# Antibody edits against a nucleotide modification associated domain-containing protein

The target was a nucleotide modification associated domain-containing protein.

Target sequence: METYKGYTDKLADTLAKKNAAYGDAFGKSIEKYGYIAALVRMSDKWNRLNTLMIDSNGIDNLGESIQDTLLDLAGYCVLTMAELDNEDKH

Starting antibody Fv, numbered sequentially along each chain: VH: EVQLVESGGGLVQPGGSLRLSCAASGYTSLSLHLHWVRQAPGKGLEWVARVDAKSGETSYNQKFKGRFTLSVDNSKNTAYLQMNSLRAEDTAVYYCARGIVQWWGQGTLVTVSS VL: DIQMTQSPSSLSASVGDRVTITCRSSQSSAKLFGYDLLHWYQQKPGKAPKLLIYTVSRLQSGVPSRFSGSGSGTDFTLTISSLQPEDFATYFCSQENDDIFTFGQGTKVEIK

Structure prediction before any mutation:
């Protein structure tokens, strides 16, 4: 599970689990505010990555924290693509 | 590119009624919120109302509640602002807008005068 | 009732000047993922307003980097670091609270 498939499967499982537990809050925000909501959430994760990658001194499990944040960002990319599919039926 | 086109403005006497339309075309985000914002000549922006096109849920600036009614027709991708009991101070350019209010139409002028 | 007050109501400035406009709200805004729903718009005569900055400090696509926003709570600032000829316009702040939107009264930036 260290291949590309391993990470994409983990991402799919994570997205399904979060959607079942919390609903589609991200998609609902896009419905309410448009794609600016997607940019706000992605930039939040991007800023977190900058903090973790630049200031790693004394942080336990830094690699795991970076991977979790990368997974979150990838998740928002996938959710945004799904919202694009819902929008365009031309 | 999202295009929002307002129509239905014109000259109306005090006490009269007018229905404005806002038609959306082109590809848009999934922002289902449609807003009306007005601007009297030489004045600032004043938010009028918002509707969620999916649920039909509305919010109004309390100044206009009871006189103005906002509705949507999703089959036509169009929102409507019904304005009743119009007064001279309602004279303004009326804009429709979407999202956090990032897409604006070009506006339609409503003039309320005897 | 939410009131938003911009300061100043108007100003005169020269090309190259640093311009600062403030926006004060009577109440805190609603938040999107923890960010204040406080936005800035530019309007030129005869045109519809144009979004410049959303959620306090994020620049809309195509907006030059000389524009910046900051603030929190009830006090917010729009800054133009070096005013350009195309920046002479009226600027509005806005916020959302409990599905009610409010605009500031506007700040007109004129050539000196």
């Amino acid at each position: 599970m260290e291949t590309y498939k391993g990470y994409t499967d983990k991402l799919a499982d994570t997205l399904a689990k979060k959607n079942a537990a919390y609903g589609d809050a991200f998609g609902k925000s896009i419905e309410k505010y448009g794609y600016i909501a997607a940019l706000v959430r992605m930039s939040d994760k991007w800023n977190r990555l900058n903090t973790l990658m630049i200031d790693s001194n004394g942080i336990d499990n830094l690699g795991e924290s970076i991977q979790d944040t990368l997974l979150d960002l990838a998740g928002y990319c996938v959710l945004t693509m799904a919202e694009l599919d819902n929008e365009d039926k031309h | 590119e999202v295009q929002l086109v307002e129509s239905g403005g014109g000259l109306v006497q005090p006490g009269g009624s007018l229905r404005l339309s806002c038609a959306a075309s082109g590809y848009t985000s999934l922002s289902l919120h449609l807003h009306w914002v007005r601007q009297a000549p030489g004045k600032g922006l004043e938010w009028v109302a918002r509707v969620d096109a999916k649920s039909g849920e509305t919010s109004y600036n309390q100044k206009f509640k009871g006189r103005f009614t906002l509705s949507v027709d999703n089959s036509k991708n169009t929102a409507y602002l019904q304005m009743n009991s119009l007064r001279a101070e309602d004279t303004a350019v009326y804009y429709c807008a979407r999202g956090i209010v990032q897409w604006w139409g070009q506006g339609t002028l409503v003039t309320v005068s005897s | 009732d939410i009131q938003m007050t911009q300061s100043p109501s108007s100003l005169s400035a020269s090309v190259g000047d640093r311009v600062t406009i403030t926006c004060r709200s009577s109440q805190s805004s609603a938040k999107l993922f923890g960010y204040d729903l406080l936005h800035w718009y530019q309007q030129k005569p005869g045109k519809a307003p144009k979004l410049l900055i959303y959620t306090v400090s994020r620049l809309q696509s195509g907006v030059p980097s000389r524009f910046s926003g900051s603030g929190s709570g009830t006090d917010f600032t729009l800054t133009i670091s070096s005013l350009q000829p195309e920046d002479f316009a009226t600027y509005f702040c806005s916020q959302e609270n409990d599905d009610i939107f409010t605009f500031g009264q506007g700040t007109k930036v004129e050539i000196k």

All structures and effects on binding were computed from predicted complexes rather than measured.

## Heavy-chain H33W and light-chain D98G

The predicted change in binding for heavy-chain H33W with light-chain D98G was a large decrease from the starting design. The histidine had rested against target K32, while the aspartate had no steady target contact. The variant could not be placed reliably on the target, leaving the cause unclear, and the starting design remained the current lead.

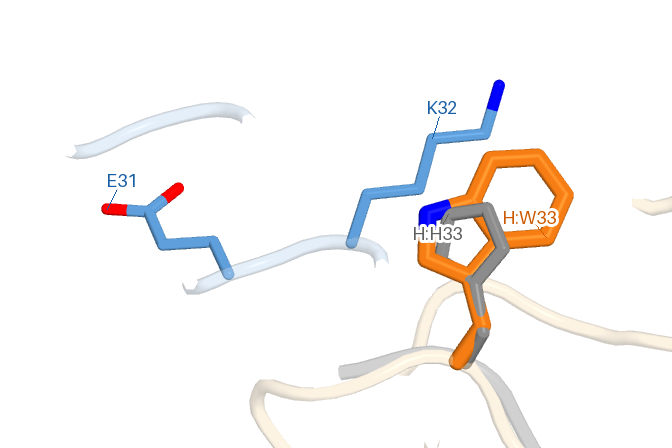
Heavy-chain H33W overlaid on the earlier pose near target E31 and K32, with the old side chain gray, the new one orange and target residues blue. Each close-up shows one of several predicted models, with close polar atoms joined by dashes; the text follows the consensus of the predictions, so the two can differ.

## Heavy-chain K54R and light-chain F33L, R58K, E96F

With heavy-chain K54R and light-chain F33L, R58K and E96F, the antibody was predicted to bind far more loosely. Light-chain E96 had formed a salt bridge with target K32 and a hydrogen bond with target Y33. Phenylalanine can make neither, a plausible cost, although no dependable structure emerged to confirm it.

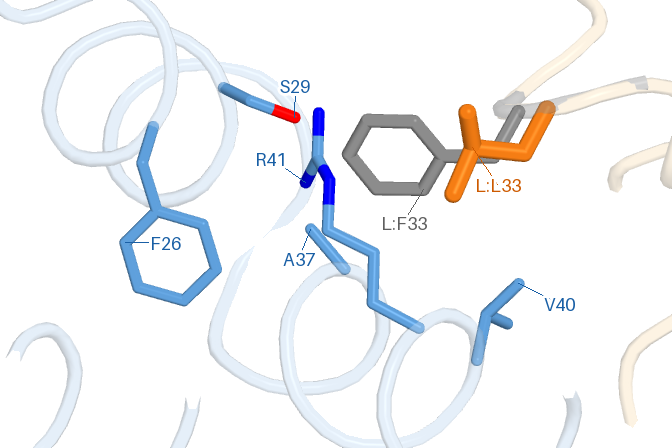
Light-chain F33L with target F26, S29, A37, V40 and R41.

## Heavy-chain L30M, H33W and light-chain L32H, Y54W

The form carrying these four edits was predicted to grip the target much less tightly. Light-chain L32 had lain against target Y33, A37 and V40, and light-chain Y54 against target I36 and V40. A polar histidine or bulky tryptophan may have fitted this hydrophobic patch poorly, but the variant's placement was uncertain.

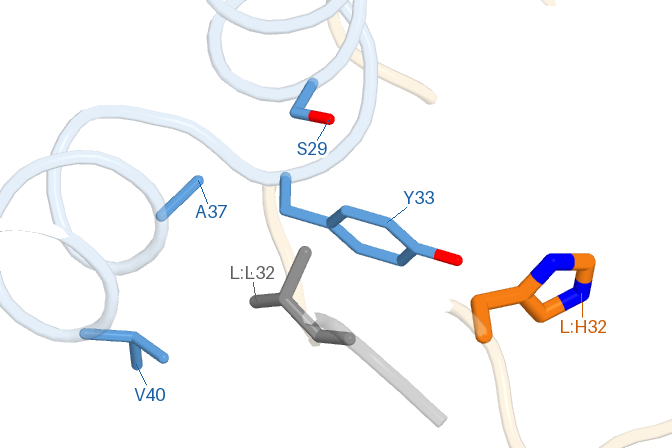
Light-chain L32H overlaid on the earlier pose, with target S29, Y33, A37 and V40.

## Heavy-chain Y27Q, S29N, L30I, G99N

Due to heavy-chain Y27Q, S29N, L30I and G99N, the modelled interaction was undermined. Heavy-chain L30 had leaned on target E83 and E87, whereas the other three residues only grazed the target. Without a reliable new complex, the contacts did not explain the loss.

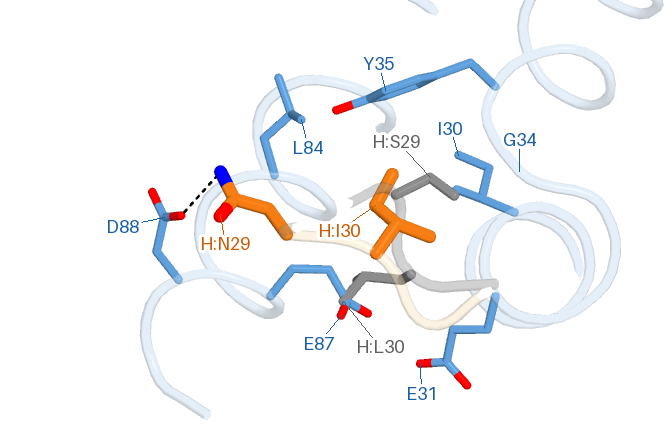
Heavy-chain L30I and S29N with target I30, E31, Y35, L84 and E87.

## Heavy-chain L30H and light-chain L32F, L37F, Y54S

The expected effect of these four edits was much weaker binding. Light-chain L32 and L37 had both touched target Y33, so two added rings may have crowded it. Light-chain Y54S also removed a ring from target I36 and V40. No trustworthy structure distinguished these possibilities.

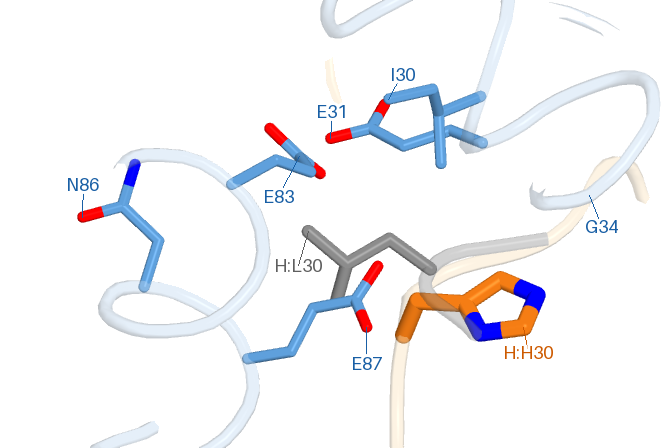
Heavy-chain L30H with target I30, E31, G34, E83, N86 and E87.

## Heavy-chain S29L, L30S, S31T and light-chain D36P

For these four edits, the computed change in binding was a decrease. They altered three consecutive CDR-H1 residues, including heavy-chain S31, which had hydrogen-bonded to the backbone of target K32. Light-chain D36 had no steady partner on the target. Disturbance of CDR-H1 was one possible cause, but the new arrangement was unresolved.

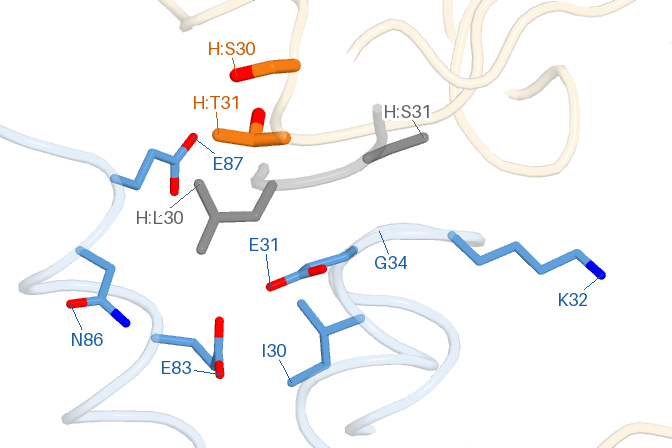
Heavy-chain S31T and L30S overlaid on the earlier pose, with target E31, K32, E83 and E87.

## Light-chain Y35H, L37V

With light-chain Y35H and L37V, the antibody was predicted to bind more tightly. Histidine preserved the tyrosine's contact with target V40 and its hydrogen bond to target D44, and also packed against that aspartate. Valine still reached target Y33. Smaller side chains apparently sufficed, although neither edit was tested alone.

The heavy chain shifted too: a backbone hydrogen bond with target E31 passed from heavy-chain L32 to H33, and heavy-chain D52 came close to the same glutamate, a potentially repulsive pairing. Both edits were carried forward in the current lead.

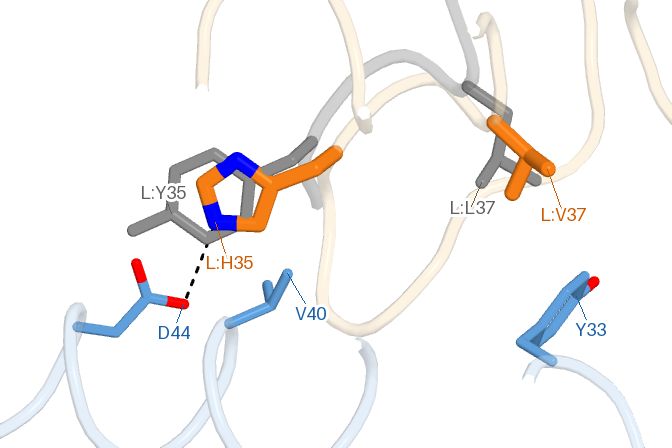
Light-chain Y35H and L37V with target Y33, V40 and D44.

## Heavy-chain S29D, H33R

The heavy-chain S29D and H33R form was predicted to grip less tightly than the current lead. The aspartate touched target Y35 but lost the serine's hydrogen bond to the backbone of target N86. The arginine gave up the backbone bond with target E31 and set a positive charge beside target K32, whose salt bridge with light-chain E96 disappeared. Repulsion probably contributed.

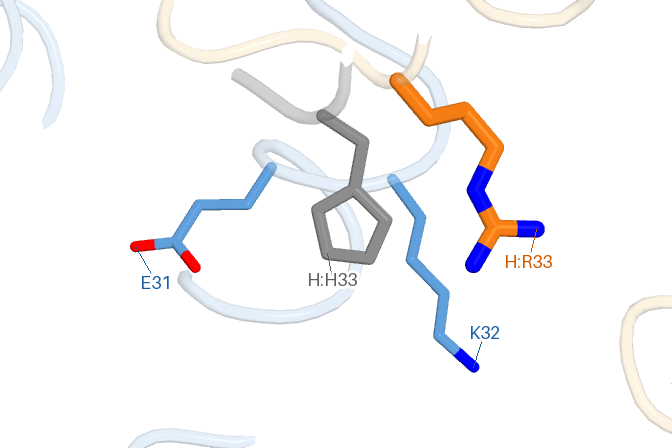
Heavy-chain H33R with target E31 and K32.

## Light-chain Y54M, E96W

Light-chain Y54M and E96W severely undermined the modelled interaction. Methionine retained the contact with target I36 but lost V40. Tryptophan lay against target K32, replacing neither the salt bridge to it nor the hydrogen bond to target Y33. Heavy-chain H33 also lost its backbone bond with target E31. Bulk seemed a poor substitute for matched polar groups.

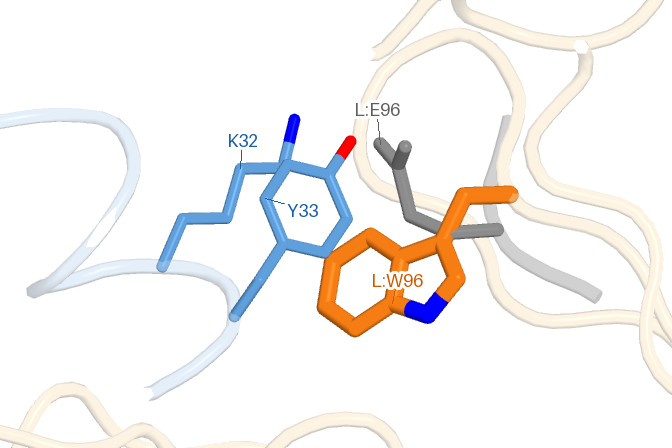
Light-chain E96W with target K32 and Y33.

## Heavy-chain Q102R and light-chain F33L, T55S, E96R

The predicted effect of these four edits was far weaker binding. Light-chain E96R reversed a charge facing target K32, and light-chain F33L removed a ring that had spanned target F26, S29, A37 and R41. Either could have been costly, though the variant had no reliably modelled position.

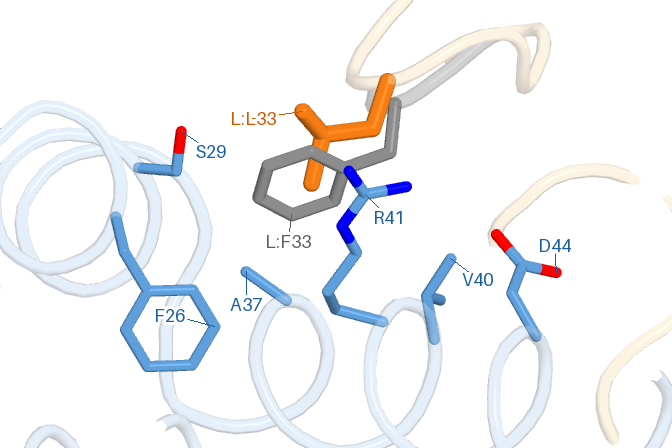
Light-chain F33L overlaid on the earlier pose, with target F26, S29, A37 and R41.

## Heavy-chain L32E and light-chain H35K

Computed binding decreased for heavy-chain L32E with light-chain H35K. The glutamate stayed against target G34 but lost the leucine's hydrophobic contact with target I30. The lysine kept target V40 and exchanged the histidine's packing and hydrogen bond at target D44 for a salt bridge. The new ion pair apparently did not repay these losses.

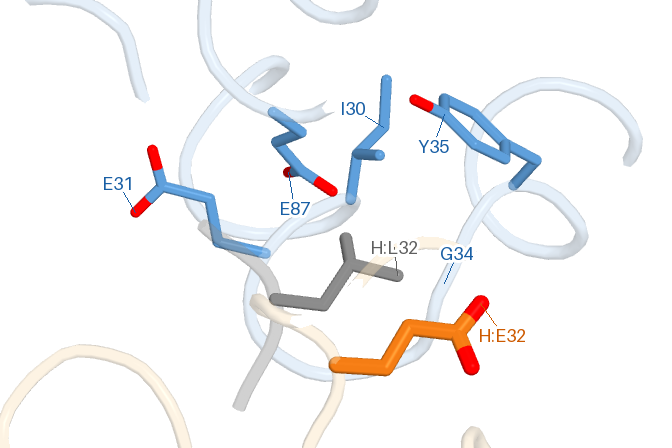
Heavy-chain L32E with target I30, E31, G34, Y35 and E87.

## Light-chain E96P, I100T

With light-chain E96P and I100T, the antibody was expected to bind much more loosely. The isoleucine had made no steady target contact, so suspicion fell on the proline, which removed the carboxylate serving target K32 and Y33 and could have distorted CDR-L3. The complex was too uncertain to settle this.

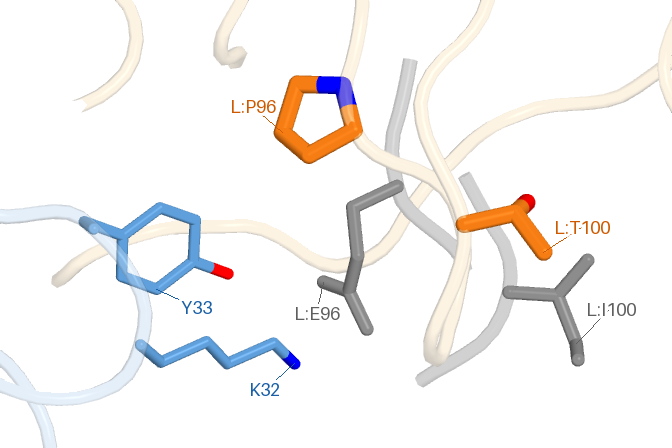
Light-chain E96P and I100T with target K32 and Y33.

## Heavy-chain G26H and light-chain L32F, F33T, R58W

The form with these four edits had a far looser predicted grip. The three light-chain residues had together covered target F26, Y33, A37, V40 and R41, with the arginine also hydrogen-bonding to target S43. Changing their sizes may have spoiled that fit, but no credible arrangement showed how.

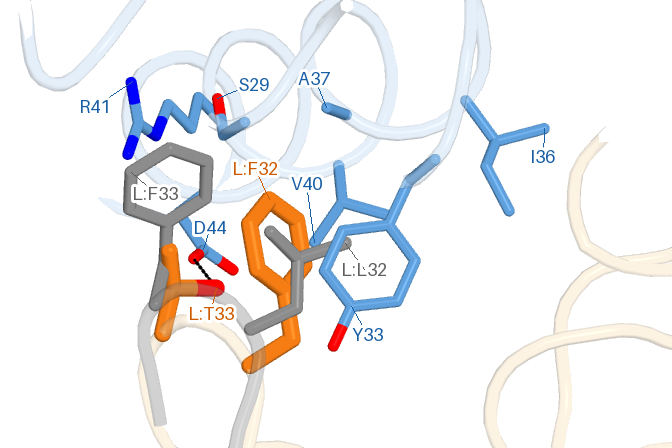
Light-chain L32F and F33T with target S29, Y33, A37, V40 and R41.

## Heavy-chain T28A and light-chain L32I, R58K, F101Y

Owing to these four edits, the modelled interaction was weakened. Light-chain I32 and K58 kept their predecessors' partners, and light-chain Y101 made no steady contact. Heavy-chain A28, however, lost the threonine's packing against target K89 and H90. Heavy-chain H33 lost its backbone bond with target E31, and light-chain E96 its packing against target Y33. New contacts from heavy-chain L30 to target I30, E83 and L84 apparently did not compensate.

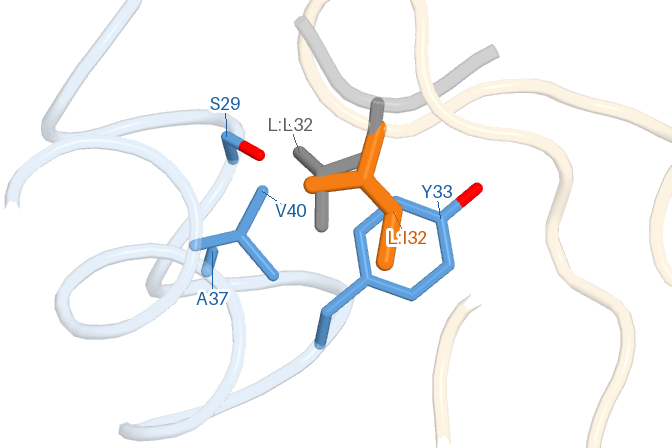
Light-chain L32I with target S29, Y33, A37 and V40.

## Heavy-chain H33W, K54R, I100G, Q102D

The expected effect of heavy-chain H33W, K54R, I100G and Q102D was stronger binding. Tryptophan kept the histidine's contacts with target E31 and K32, and arginine kept the salt bridge to target E31. Whereas the isoleucine had no steady contact in the current lead, glycine formed backbone hydrogen bonds with target K32 and Y33, perhaps because losing the side chain let CDR-H3 approach. The aspartate gave up the glutamine's hydrogen bond to target Y35 and only brushed the surface.

No single edit could be credited, and all four entered the current lead. Heavy-chain H33W and K54R had earlier appeared in poor variants, a reminder that a combination's result need not apply to each member.

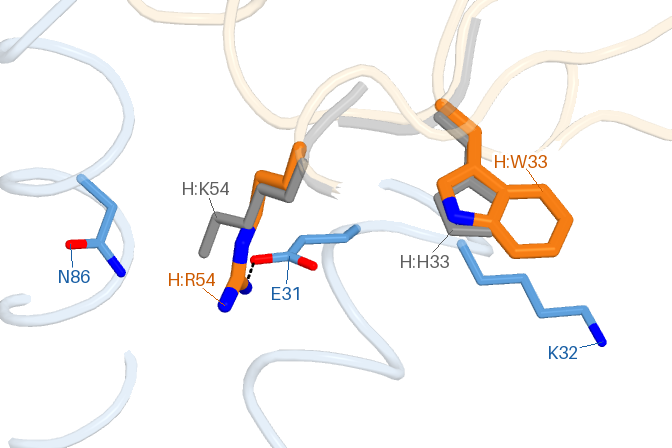
Heavy-chain H33W and K54R with target E31, K32 and N86.

## Heavy-chain L32A, W33H and light-chain F33Y, E96L

The predicted change in binding for these four edits was a decrease. Heavy-chain A32 lost the leucine's contacts with target I30, Y35 and E87, and the heavy chain's backbone bonds to target E31 and K32 disappeared. Light-chain Y33 gained a hydrogen bond to target S29 but left target F26 and A37. Light-chain L96 retained only packing against target Y33. A new salt bridge between heavy-chain R54 and target E83 seemed insufficient to offset these losses.

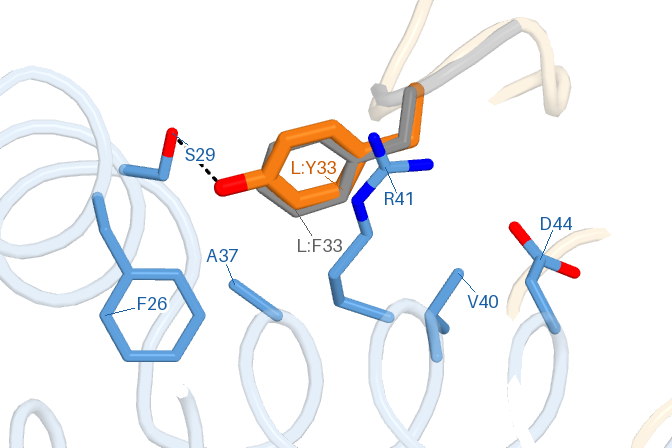
Light-chain F33Y with target F26, S29, A37 and R41.

## Heavy-chain Y27F, L30V and light-chain H35N, Y54R

With these four edits, the antibody was predicted to bind far more loosely. Light-chain Y54R put a charge where a ring had covered target I36 and V40, and light-chain H35N shortened a partner of target V40 and D44. Heavy-chain Y27 had touched target L84 and E87. Poorer hydrophobic packing was plausible, but the variant's geometry remained uncertain.

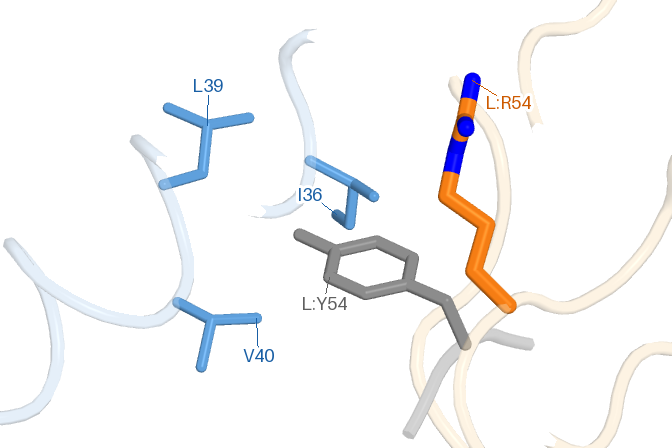
Light-chain Y54R with target I36, L39 and V40.

## Heavy-chain L34V, D52A and light-chain D36P, F101W

Due to these four edits, the modelled interaction was reinforced. Heavy-chain D52A removed the negative charge beside target E31, and light-chain W101 packed against target K32, which the phenylalanine had scarcely reached. Heavy-chain position 34 and light-chain position 36 had no steady target contact before or after. Elsewhere, heavy-chain S29 gained a hydrogen bond to the backbone of target N86, while heavy-chain Y27 left target L84. Relieved repulsion and added packing were reasonable explanations, though neither was isolated. All four edits were kept.

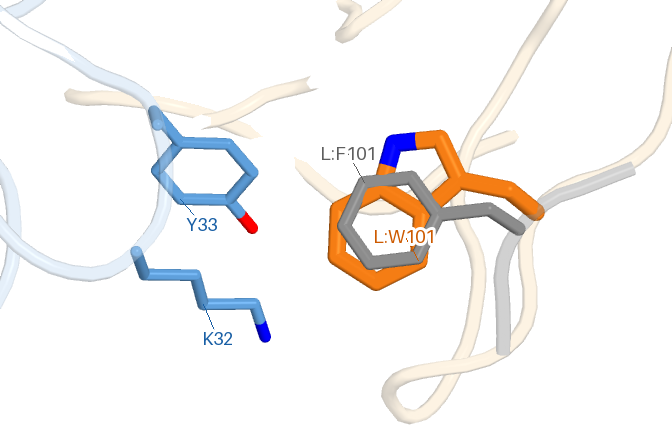
Light-chain F101W with target K32 and Y33.

## The final design and what the predictions favored

The last variant was the best overall, with far better predicted binding than the start and a moderately confident interface. It carried heavy-chain H33W, L34V, D52A, K54R, I100G and Q102D, and light-chain Y35H, D36P, L37V and F101W.

Final sequence: VH: EVQLVESGGGLVQPGGSLRLSCAASGYTSLSLWVHWVRQAPGKGLEWVARVAARSGETSYNQKFKGRFTLSVDNSKNTAYLQMNSLRAEDTAVYYCARGGVDWWGQGTLVTVSS VL: DIQMTQSPSSLSASVGDRVTITCRSSQSSAKLFGHPVLHWYQQKPGKAPKLLIYTVSRLQSGVPSRFSGSGSGTDFTLTISSLQPEDFATYFCSQENDDIWTFGQGTKVEIK

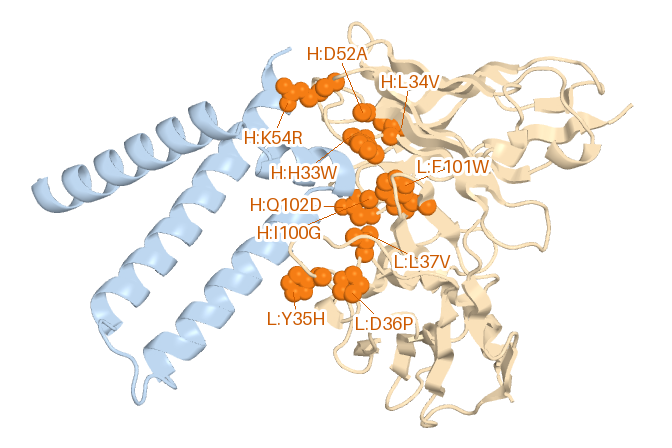
The final complex, with the target pale blue, the binder pale orange and side chains that differ from the start as orange spheres.

The predictions favored a binder that surrounded target E31, K32 and Y33 with complementary groups. Acidic light-chain E96 and D99 paired with the lysine, and tryptophans at heavy-chain 33 and light-chain 101 packed against it. The glutamate was suited by a positive residue at heavy-chain 54 and a neutral one at heavy-chain 52. Glycine at heavy-chain 100 supplied backbone hydrogen bonds.

Around target I36, A37 and V40, they favored leucine at light-chain 32, phenylalanine at light-chain 33 and tyrosine at light-chain 54, with light-chain H35 and R58 engaging target D44. Heavy-chain L32 provided hydrophobic cover for target I30, while heavy-chain T28, S29, S31 and R98 made polar contacts along target N86 to D88.

They disfavored variants that replaced light-chain E96, put positive charge beside target K32, shrank or charged heavy-chain L32, or altered light-chain L32, F33 or Y54. Because every variant combined edits, these preferences remained inferences, best supported where several different replacements fared alike.